Side-chain changes in a minibinder against a DUF2383 protein

The target is a DUF2383 domain-containing protein from Cytophagales, or possibly one domain of it. Its site is a helical surface with aromatic, small nonpolar and charged side chains.

Target sequence: MKTNERVVSILNDLIRTNLDRIKGYQKAAEEIKDTTDFEIKTIFIQMAEDSRNYKSALTDAVIRLGGEPAKDTSAAGDIYRAWMDVKSTFSSDDVLAALQLCEFGEDRALESYKDALSENFEWPVGVKNIVENQRKSIKASHDTIKTYRDQYAHAH

Starting binder, 90 residues: SKDEYLRRLVREFWEVMYKMFKAIEKQGDKYAKEFGKVLDYLKEAAKALKKRDPAKVRELFSKVAEILEKNLGPYVPEEVFNRMREVIAQ

The two are predicted to dock like this:
């Protein structure tokens, strides 16, 4: 087995994680209709754009390692989004529901990055730093979403 | 009431699904066709919830459960599937 095949597989898992984040935040942003909530909508849009950048950096790394970058969301991510529609059906507040769904999605993304970084192999030069930096940024995003969710729930 | 029952059913089914989510993530590509059916059933369950149709929701959750147990049995503790069946049967 080529030494890079394992790294490529891990990076592709993270590419799919970011594809799932892009779709999740796009969906959440579309739920925001009221202009008083447009700060939250702007945050959702920015986080989708952040994941496009993360995906691009991971894609470049996969190509440099001679691999084929993932192009589709995961089946699990698709199930998660459909499942969240089931859970949110009785929600009386679309904005709160969107924030709760995004927080759950951020938890899953952080788990994926933690799993990747827990792998015991020699990382190609610079690749681990890319993944570590993305994890830190997603942690900050998670904490931001949680703060907006908590503030929104308190005010409403 | 019907709304109270449905809220409890959805909450408890979510709690069980959450316990299986890591297995779904790990096995998703291997069982992509079966998980596509799960996706379709969940979309239909959301529609049935909007119509306040408990029998249809239970039917659709039962179909999801059957696929998950059949395909994730080796990767998920048996008590999680036992709980899932209890939730649907209530």
């Amino acid at each position: 087995m080529k030494t890079n095949e394992r790294v490529v597989s891990i990076l592709n898992d993270l590419i799919r994680t970011n594809l799932d984040r892009i779709k999740g935040y796009q969906k959440a942003a579309e739920e925001i209709k009221d202009t008083t909530d447009f700060e939250i909508k702007t945050i959702f849009i920015q986080m989708a754009e952040d994941s496009r950048n993360y995906k691009s950096a991971l894609t470049d790394a996969v190509i440099r390692l001679g691999g084929e970058p993932a192009k589709d969301t995961s089946a699990a991510g698709d199930i998660y989004r459909a499942w969240m529609d089931v859970k949110s059906t009785f929600s009386s507040d679309d904005v709160l529901a969107a924030l709760q769904l995004c927080e759950f999605g951020e938890d899953r993304a952080l788990e994926s990055y933690k799993d990747a970084l827990s792998e015991n192999f020699e990382w190609p030069v610079g690749v681990k730093n890319i993944v570590e930096n993305q994890r830190k940024s997603i942690k900050a995003s998670h904490d931001t979403i949680k703060t907006y969710r908590d503030q929104y729930a308190h005010a409403h | 009431s019907k709304d109270e029952y449905l809220r409890r059913l959805v909450r408890e089914f979510w709690e069980v699904m959450y316990k299986m989510f890591k297995a779904i993530e790990k096995q998703g590509d291997k069982y992509a066709k079966e998980f596509g059916k799960v996706l379709d059933y969940l979309k239909e369950a959301a529609k049935a919830l909007k119509k306040r149709d408990p029998a249809k929701v239970r039917e659709l959750f039962s179909k999801v459960a059957e696929i998950l147990e059949k395909n994730l049995g080796p990767y998920v503790p048996e008590e999680v599937f036992n709980r899932m069946r209890e939730v649907i049967a209530q």

The site includes target Ala76, Ile79, Tyr80, Trp83, Val86, Phe90 and Phe104, which the binder meets mainly through its first helix. All structures and outcomes here come from computation, and only experiments could confirm them. Each mutant is made from and compared with the template, the best design so far. Changes are always in the binder, and lie in its first helix unless stated otherwise.

Problem: What does Leu6Asp do to the starting design?

Solution: It ranks far worse. Leu6 rests against target Phe90, and the mutant has no reliable modelled pose. A short, charged aspartate is probably a poor partner for that nonpolar ring.

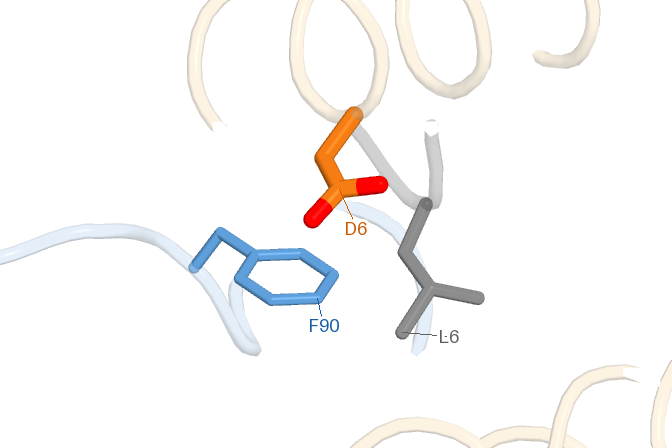
Leu6Asp laid onto the template's pose near target Phe90, with the old side chain gray, the new one orange and the target's residues blue. Here and below, any dashes link polar atoms that lie close in one sampled model; the description keeps to bonds found in a majority of the models.

Problem: How do Trp14Pro and Val38Ala fare together?

Solution: The pair is predicted to diminish binding. In the template, Trp14 touches target Trp83 and Phe104, while Val38 meets target Ile79. The mutant cannot be placed with confidence. Both changes remove nonpolar surface and proline may disturb the helix, but their effects cannot be separated.

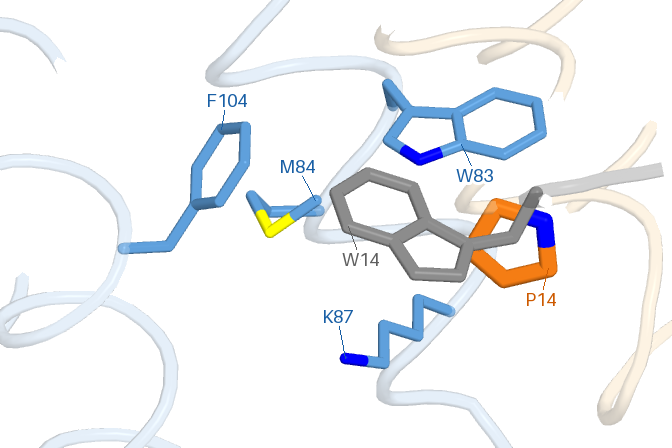
Trp14Pro overlaid on the template's pose, with target Trp83, Met84, Lys87 and Phe104.

Problem: What follows from Val10Phe with Ile24Ala?

Solution: This mutant scores below the template. Val10 lies against target Val86 and Ile24 against target Ala76, but their replacements' contacts are uncertain. Phenylalanine may crowd one spot, or alanine may underfill the other.

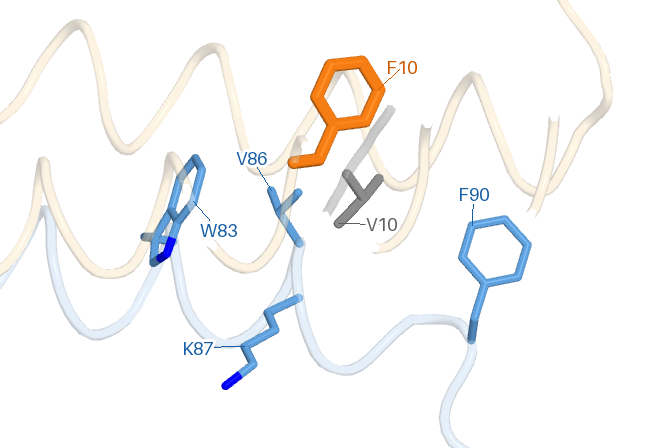
Val10Phe superimposed on the template's pose, near target Trp83, Val86, Lys87 and Phe90.

Problem: Where does Leu42Tyr rank when joined by the loop change Arg52Phe?

Solution: The mutant ranks much lower. Leu42 normally contacts target Trp83, and Arg52 leans on target Phe90. No dependable pose emerges, so crowding by the larger tyrosine and a poor fit for phenylalanine in the loop are only possibilities.

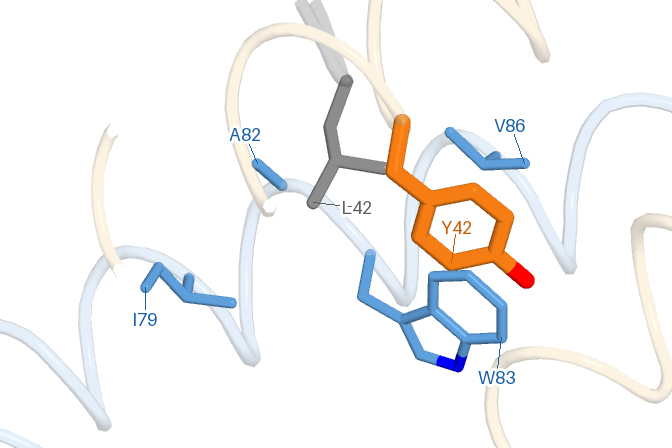
Leu42Tyr laid onto the template's pose beside target Ile79, Ala82, Trp83 and Val86.

Problem: What is the effect of Met17Gly plus Glu25His?

Solution: It is computed to be unfavorable. Met17 sits against target Trp83, while Glu25 touches target Ala76 and forms a salt bridge with target Arg108. The new arrangement is unresolved. Glycine removes a side chain and tends to loosen helices, and histidine lacks the negative charge, so either could contribute.

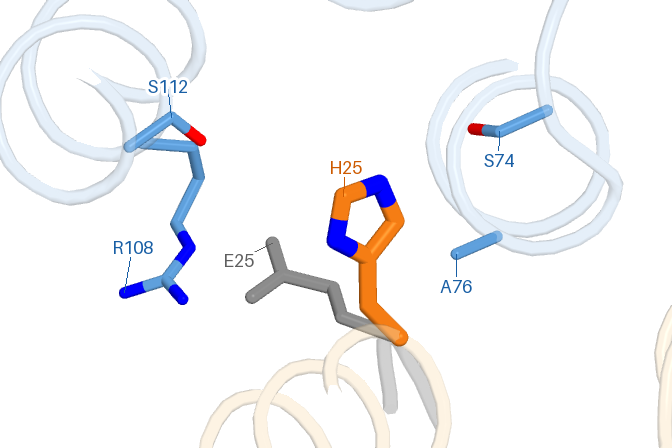
Glu25His overlaid on the template's pose, near target Ala76 and Arg108.

Problem: How does Phe13Ile with Ile24Gly compare?

Solution: It scores far below the template. Phe13 meets target Trp83 and Ile24 meets target Ala76 beforehand, and no trustworthy pose is found afterward. Losing an aromatic ring while adding a flexible glycine plausibly costs both packing and helix stability.

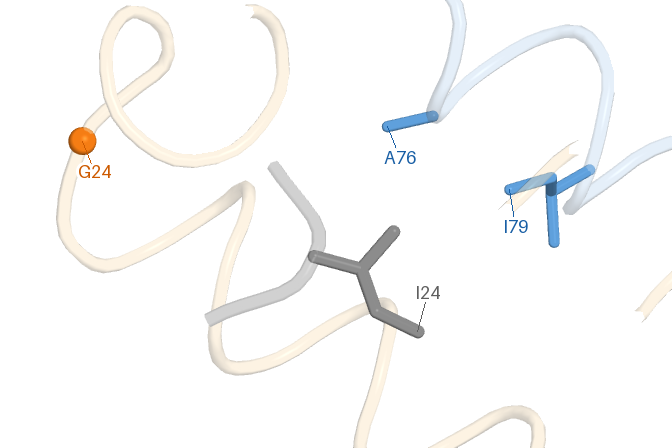
Ile24Gly superimposed on the template's pose, with target Ala76 and Ile79.

Problem: What happens with Phe13Met and Lys22Tyr?

Solution: The mutant ranks worse. Met13 keeps the contact that Phe13 makes with target Trp83. Tyr22 touches and hydrogen-bonds to target Glu111, replacing the salt bridge from Lys22. The lost charge pairing or the lost ring at position 13 may explain the decline.

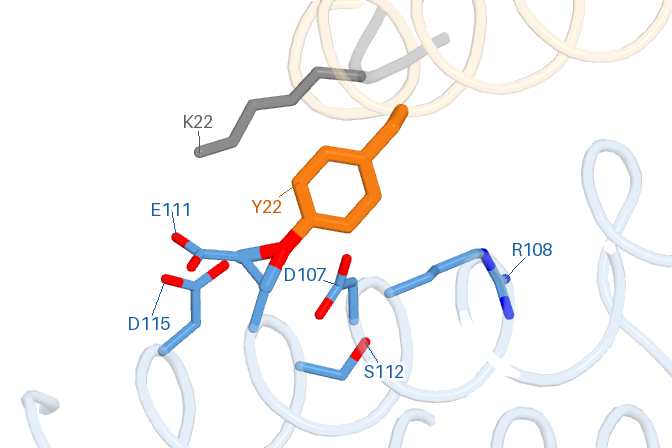
Lys22Tyr among target Asp107, Arg108, Glu111 and Asp115.

Problem: What does Phe21Tyr do alone?

Solution: It is predicted to diminish binding. Phe21 nestles against target Tyr80, whereas the mutant's placement is uncertain. The only addition is a hydroxyl, which may be hard to accommodate with the surrounding binder residues unchanged.

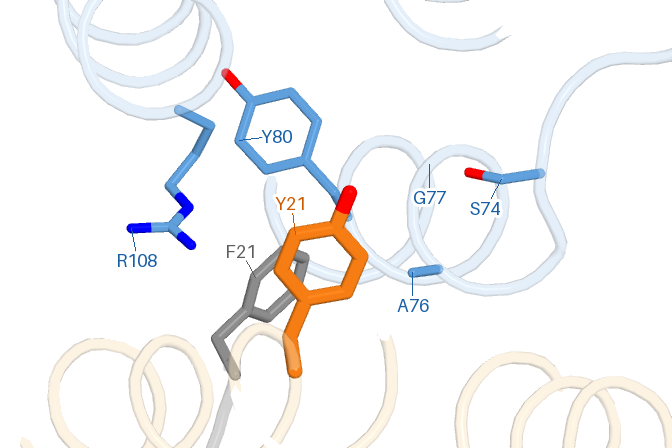
Phe21Tyr laid onto the template's pose near target Ala76, Tyr80 and Arg108.

Problem: How do the neighboring changes Ile24Gln and Glu25Lys fare?

Solution: Together they rank lower. Both original residues touch target Ala76, and Glu25 pairs with target Arg108. The mutant lacks a convincing pose, but glutamine makes a nonpolar contact position polar, and lysine could turn attraction to the arginine into repulsion.

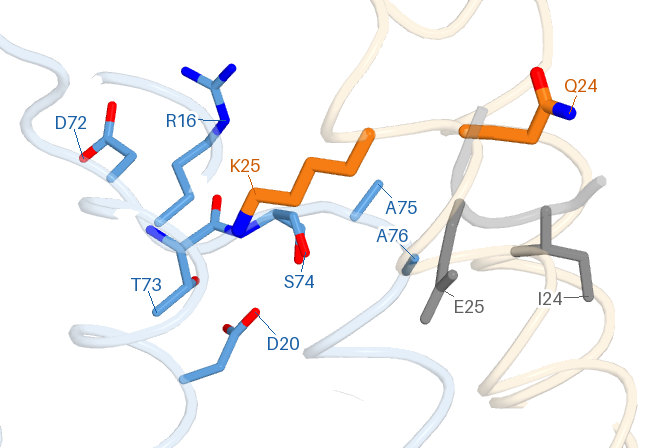
Glu25Lys and Ile24Gln overlaid on the template's pose, near target Arg16, Asp20, Ala75 and Ala76.

Problem: What if Phe21Tyr comes with Val38Leu?

Solution: This mutant ranks about level with the template, which is retained. Tyr21 contacts target Tyr80, Phe104 and Arg108, and Leu38, like valine, meets target Ile79. Elsewhere, target Tyr80 gains a hydrogen bond with the backbone of binder Met17 and a contact with binder Ile24, while binder Asp29 hydrogen-bonds to the backbone of target Ala75. Since Phe21Tyr alone ranks worse, leucine appears to compensate, perhaps by adjusting how the helix sits.

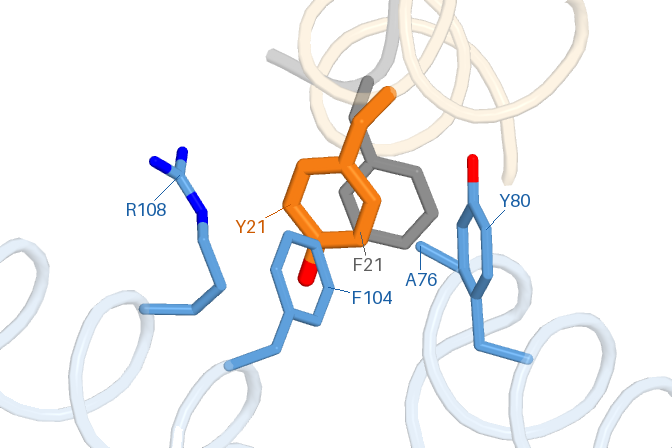
Phe21Tyr with target Ala76, Tyr80, Phe104 and Arg108.

Problem: What comes of Met17Leu with Asp29Lys?

Solution: The pair is predicted to boost binding, and both changes enter the template. Leu17 preserves methionine's contact with target Trp83. Asp29 only grazes target Arg16, whereas Lys29 forms a salt bridge with target Asp13, despite lying near that arginine's like charge. Binder Val10 also gains target Trp83 as a partner, and binder Phe21 gains target Ala76 and Ile79. The charge pair and broader packing may both help, though neither change is tested alone.

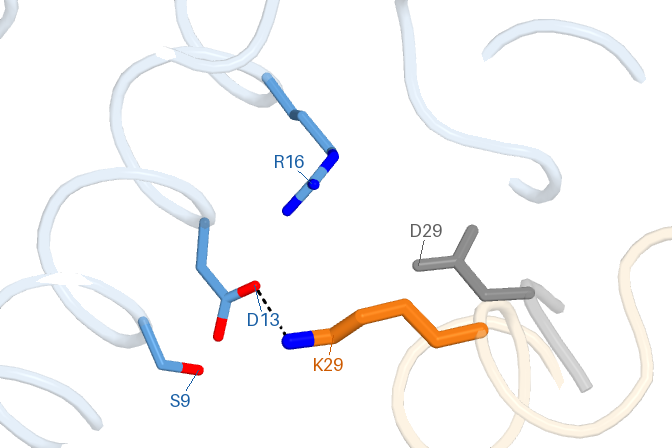
Asp29Lys beside target Ser9, Asp13 and Arg16.

Problem: How does this template respond to Phe21Lys and Leu49Tyr?

Solution: The result is computed to be strongly unfavorable. Phe21 lies among target Ala76, Ile79, Tyr80 and Phe104, and Leu49 meets target Val86, Thr89 and Phe90. No reliable pose is obtained. Lysine would bring charge into a largely nonpolar pocket, and tyrosine may be too bulky for leucine's place.

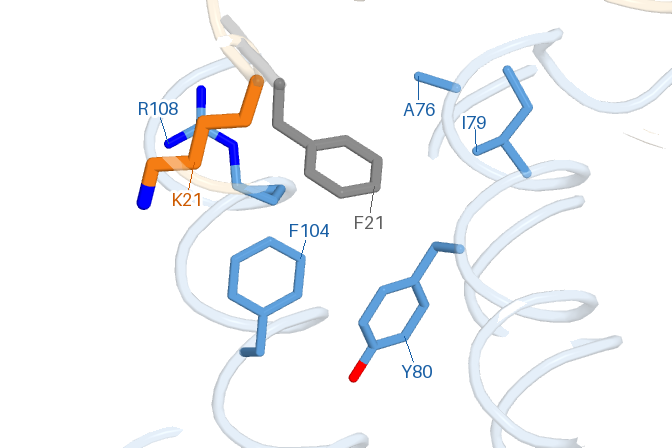
Phe21Lys superimposed on the template's pose, among target Ala76, Ile79, Tyr80 and Phe104.

Problem: What does the loop change Arg52Gln do?

Solution: The ranking is essentially unchanged, so the template keeps arginine. Here Arg52 only brushes target Thr89 and Phe90, and Gln52 brushes just the latter. Binder Phe21 loses its contact with target Ile79 at no evident cost. The loop's light contacts seem to contribute little.

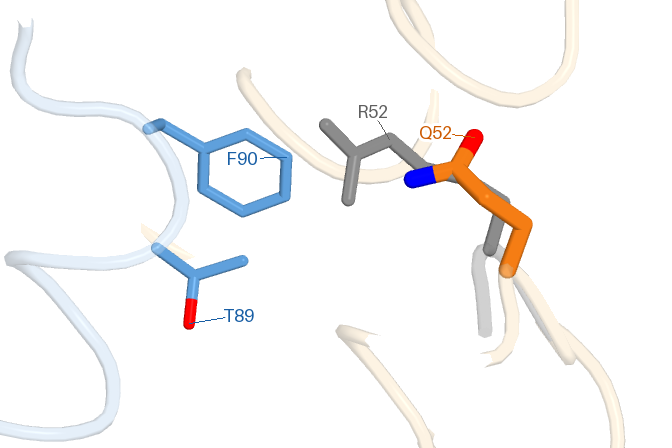
Arg52Gln near target Thr89 and Phe90.

Problem: Where does Leu6Pro with Glu25Ala rank?

Solution: It ranks far worse. Pro6 still touches target Phe90, but Ala25 loses the salt bridge to target Arg108 and scarcely reaches target Ala76. Binder Arg7 also loses a hydrogen bond to the backbone of target Phe90, and binder Phe21 loses contact with target Ala76 and Ile79. Helix distortion by proline and the missing charge pair are both plausible causes.

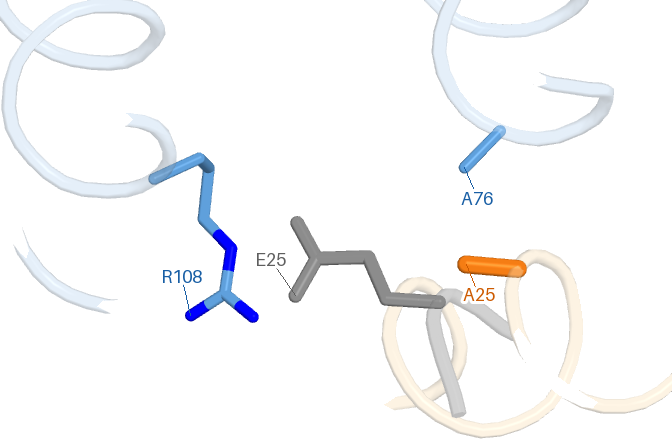
Glu25Ala with target Ala76 and Arg108.

Problem: What is the effect of Arg11Asp plus Leu39Ala?

Solution: This mutant scores above the template and replaces it. Arg11 has no consistent partner, while Asp11 forms a salt bridge with target Lys87. Ala39 keeps leucine's contacts with target Asp78 and Ile79, and binder Leu42 and Lys43 now reach target Ala82. The charge reversal may suit the nearby lysine, and alanine may allow a closer approach, but their shares are unknown.

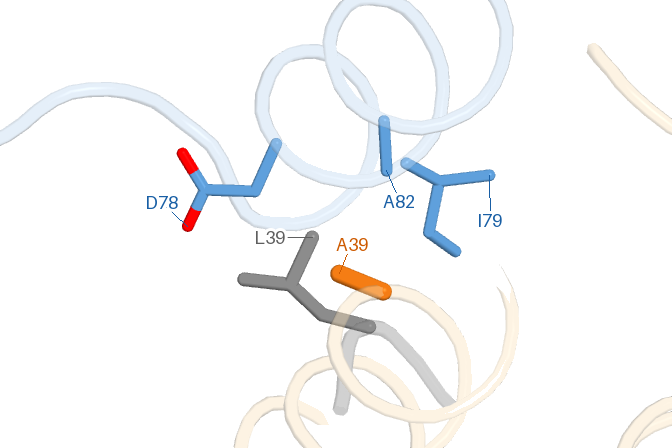
Leu39Ala beside target Asp78, Ile79 and Ala82.

Problem: How does Tyr18Lys fare?

Solution: It is predicted to boost binding greatly and is carried forward. Lys18 lies against target Phe104 as tyrosine does, presumably through its hydrocarbon stem. Binder Trp14 gains a contact with target Leu101, and binder Ile24 with target Ile79. A slimmer, flexible side chain may let the helix settle better, although these contacts do not fully explain so large an effect.

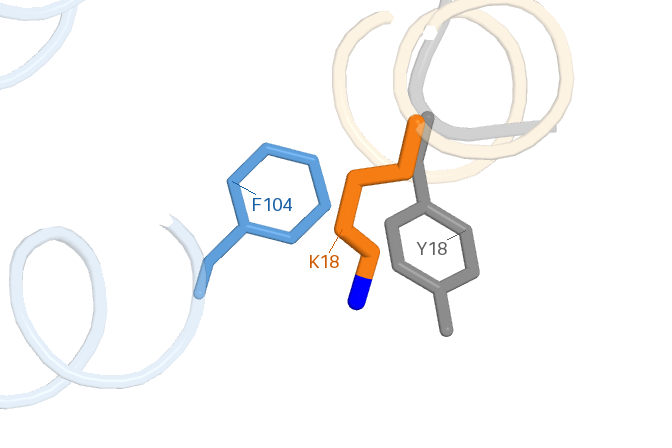
Tyr18Lys next to target Phe104.

This last mutant is the best design overall and ranks far better than the start. It carries Arg11Asp, Met17Leu, Tyr18Lys, Asp29Lys and Leu39Ala, and its interface is predicted with confidence.

Final binder: SKDEYLRRLVDEFWEVLKKMFKAIEKQGKKYAKEFGKVADYLKEAAKALKKRDPAKVRELFSKVAEILEKNLGPYVPEEVFNRMREVIAQ

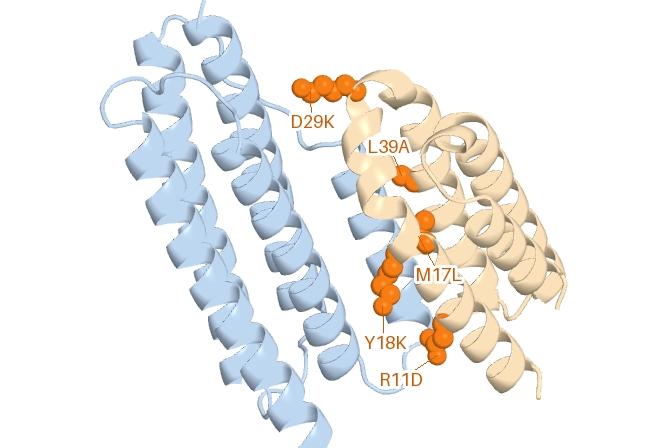
The final complex, with the target pale blue, the binder pale orange and side chains that differ from the start as orange spheres.

The predictions favor a long binder helix with a mostly nonpolar face. Binder Phe13, Trp14, Leu17 and Leu42 gather around target Trp83, joined by Phe61 from the binder's second helix. Binder Leu6, Val10 and Leu49 cover target Val86 and Phe90, while binder Phe21, Ile24, Phe35 and Val38 surround target Ile79. Lysine is strongly preferred to tyrosine at binder position 18, and a small alanine serves at 39, at least alongside Asp11.

Around this face, the favored design has complementary charges: binder Asp11 with target Lys87, binder Lys22 with target Glu111, binder Glu25 with target Arg108, and binder Lys29 with target Asp13. In the binder, the predictions disfavor aspartate at 6 and tyrosine introduced alone at 21. With less certainty, because these changes come in pairs, they also argue against proline or glycine at the helix's contact positions, lysine at 21, bulky aromatics at 10, 42 or 49, and giving up the negative charge at 25.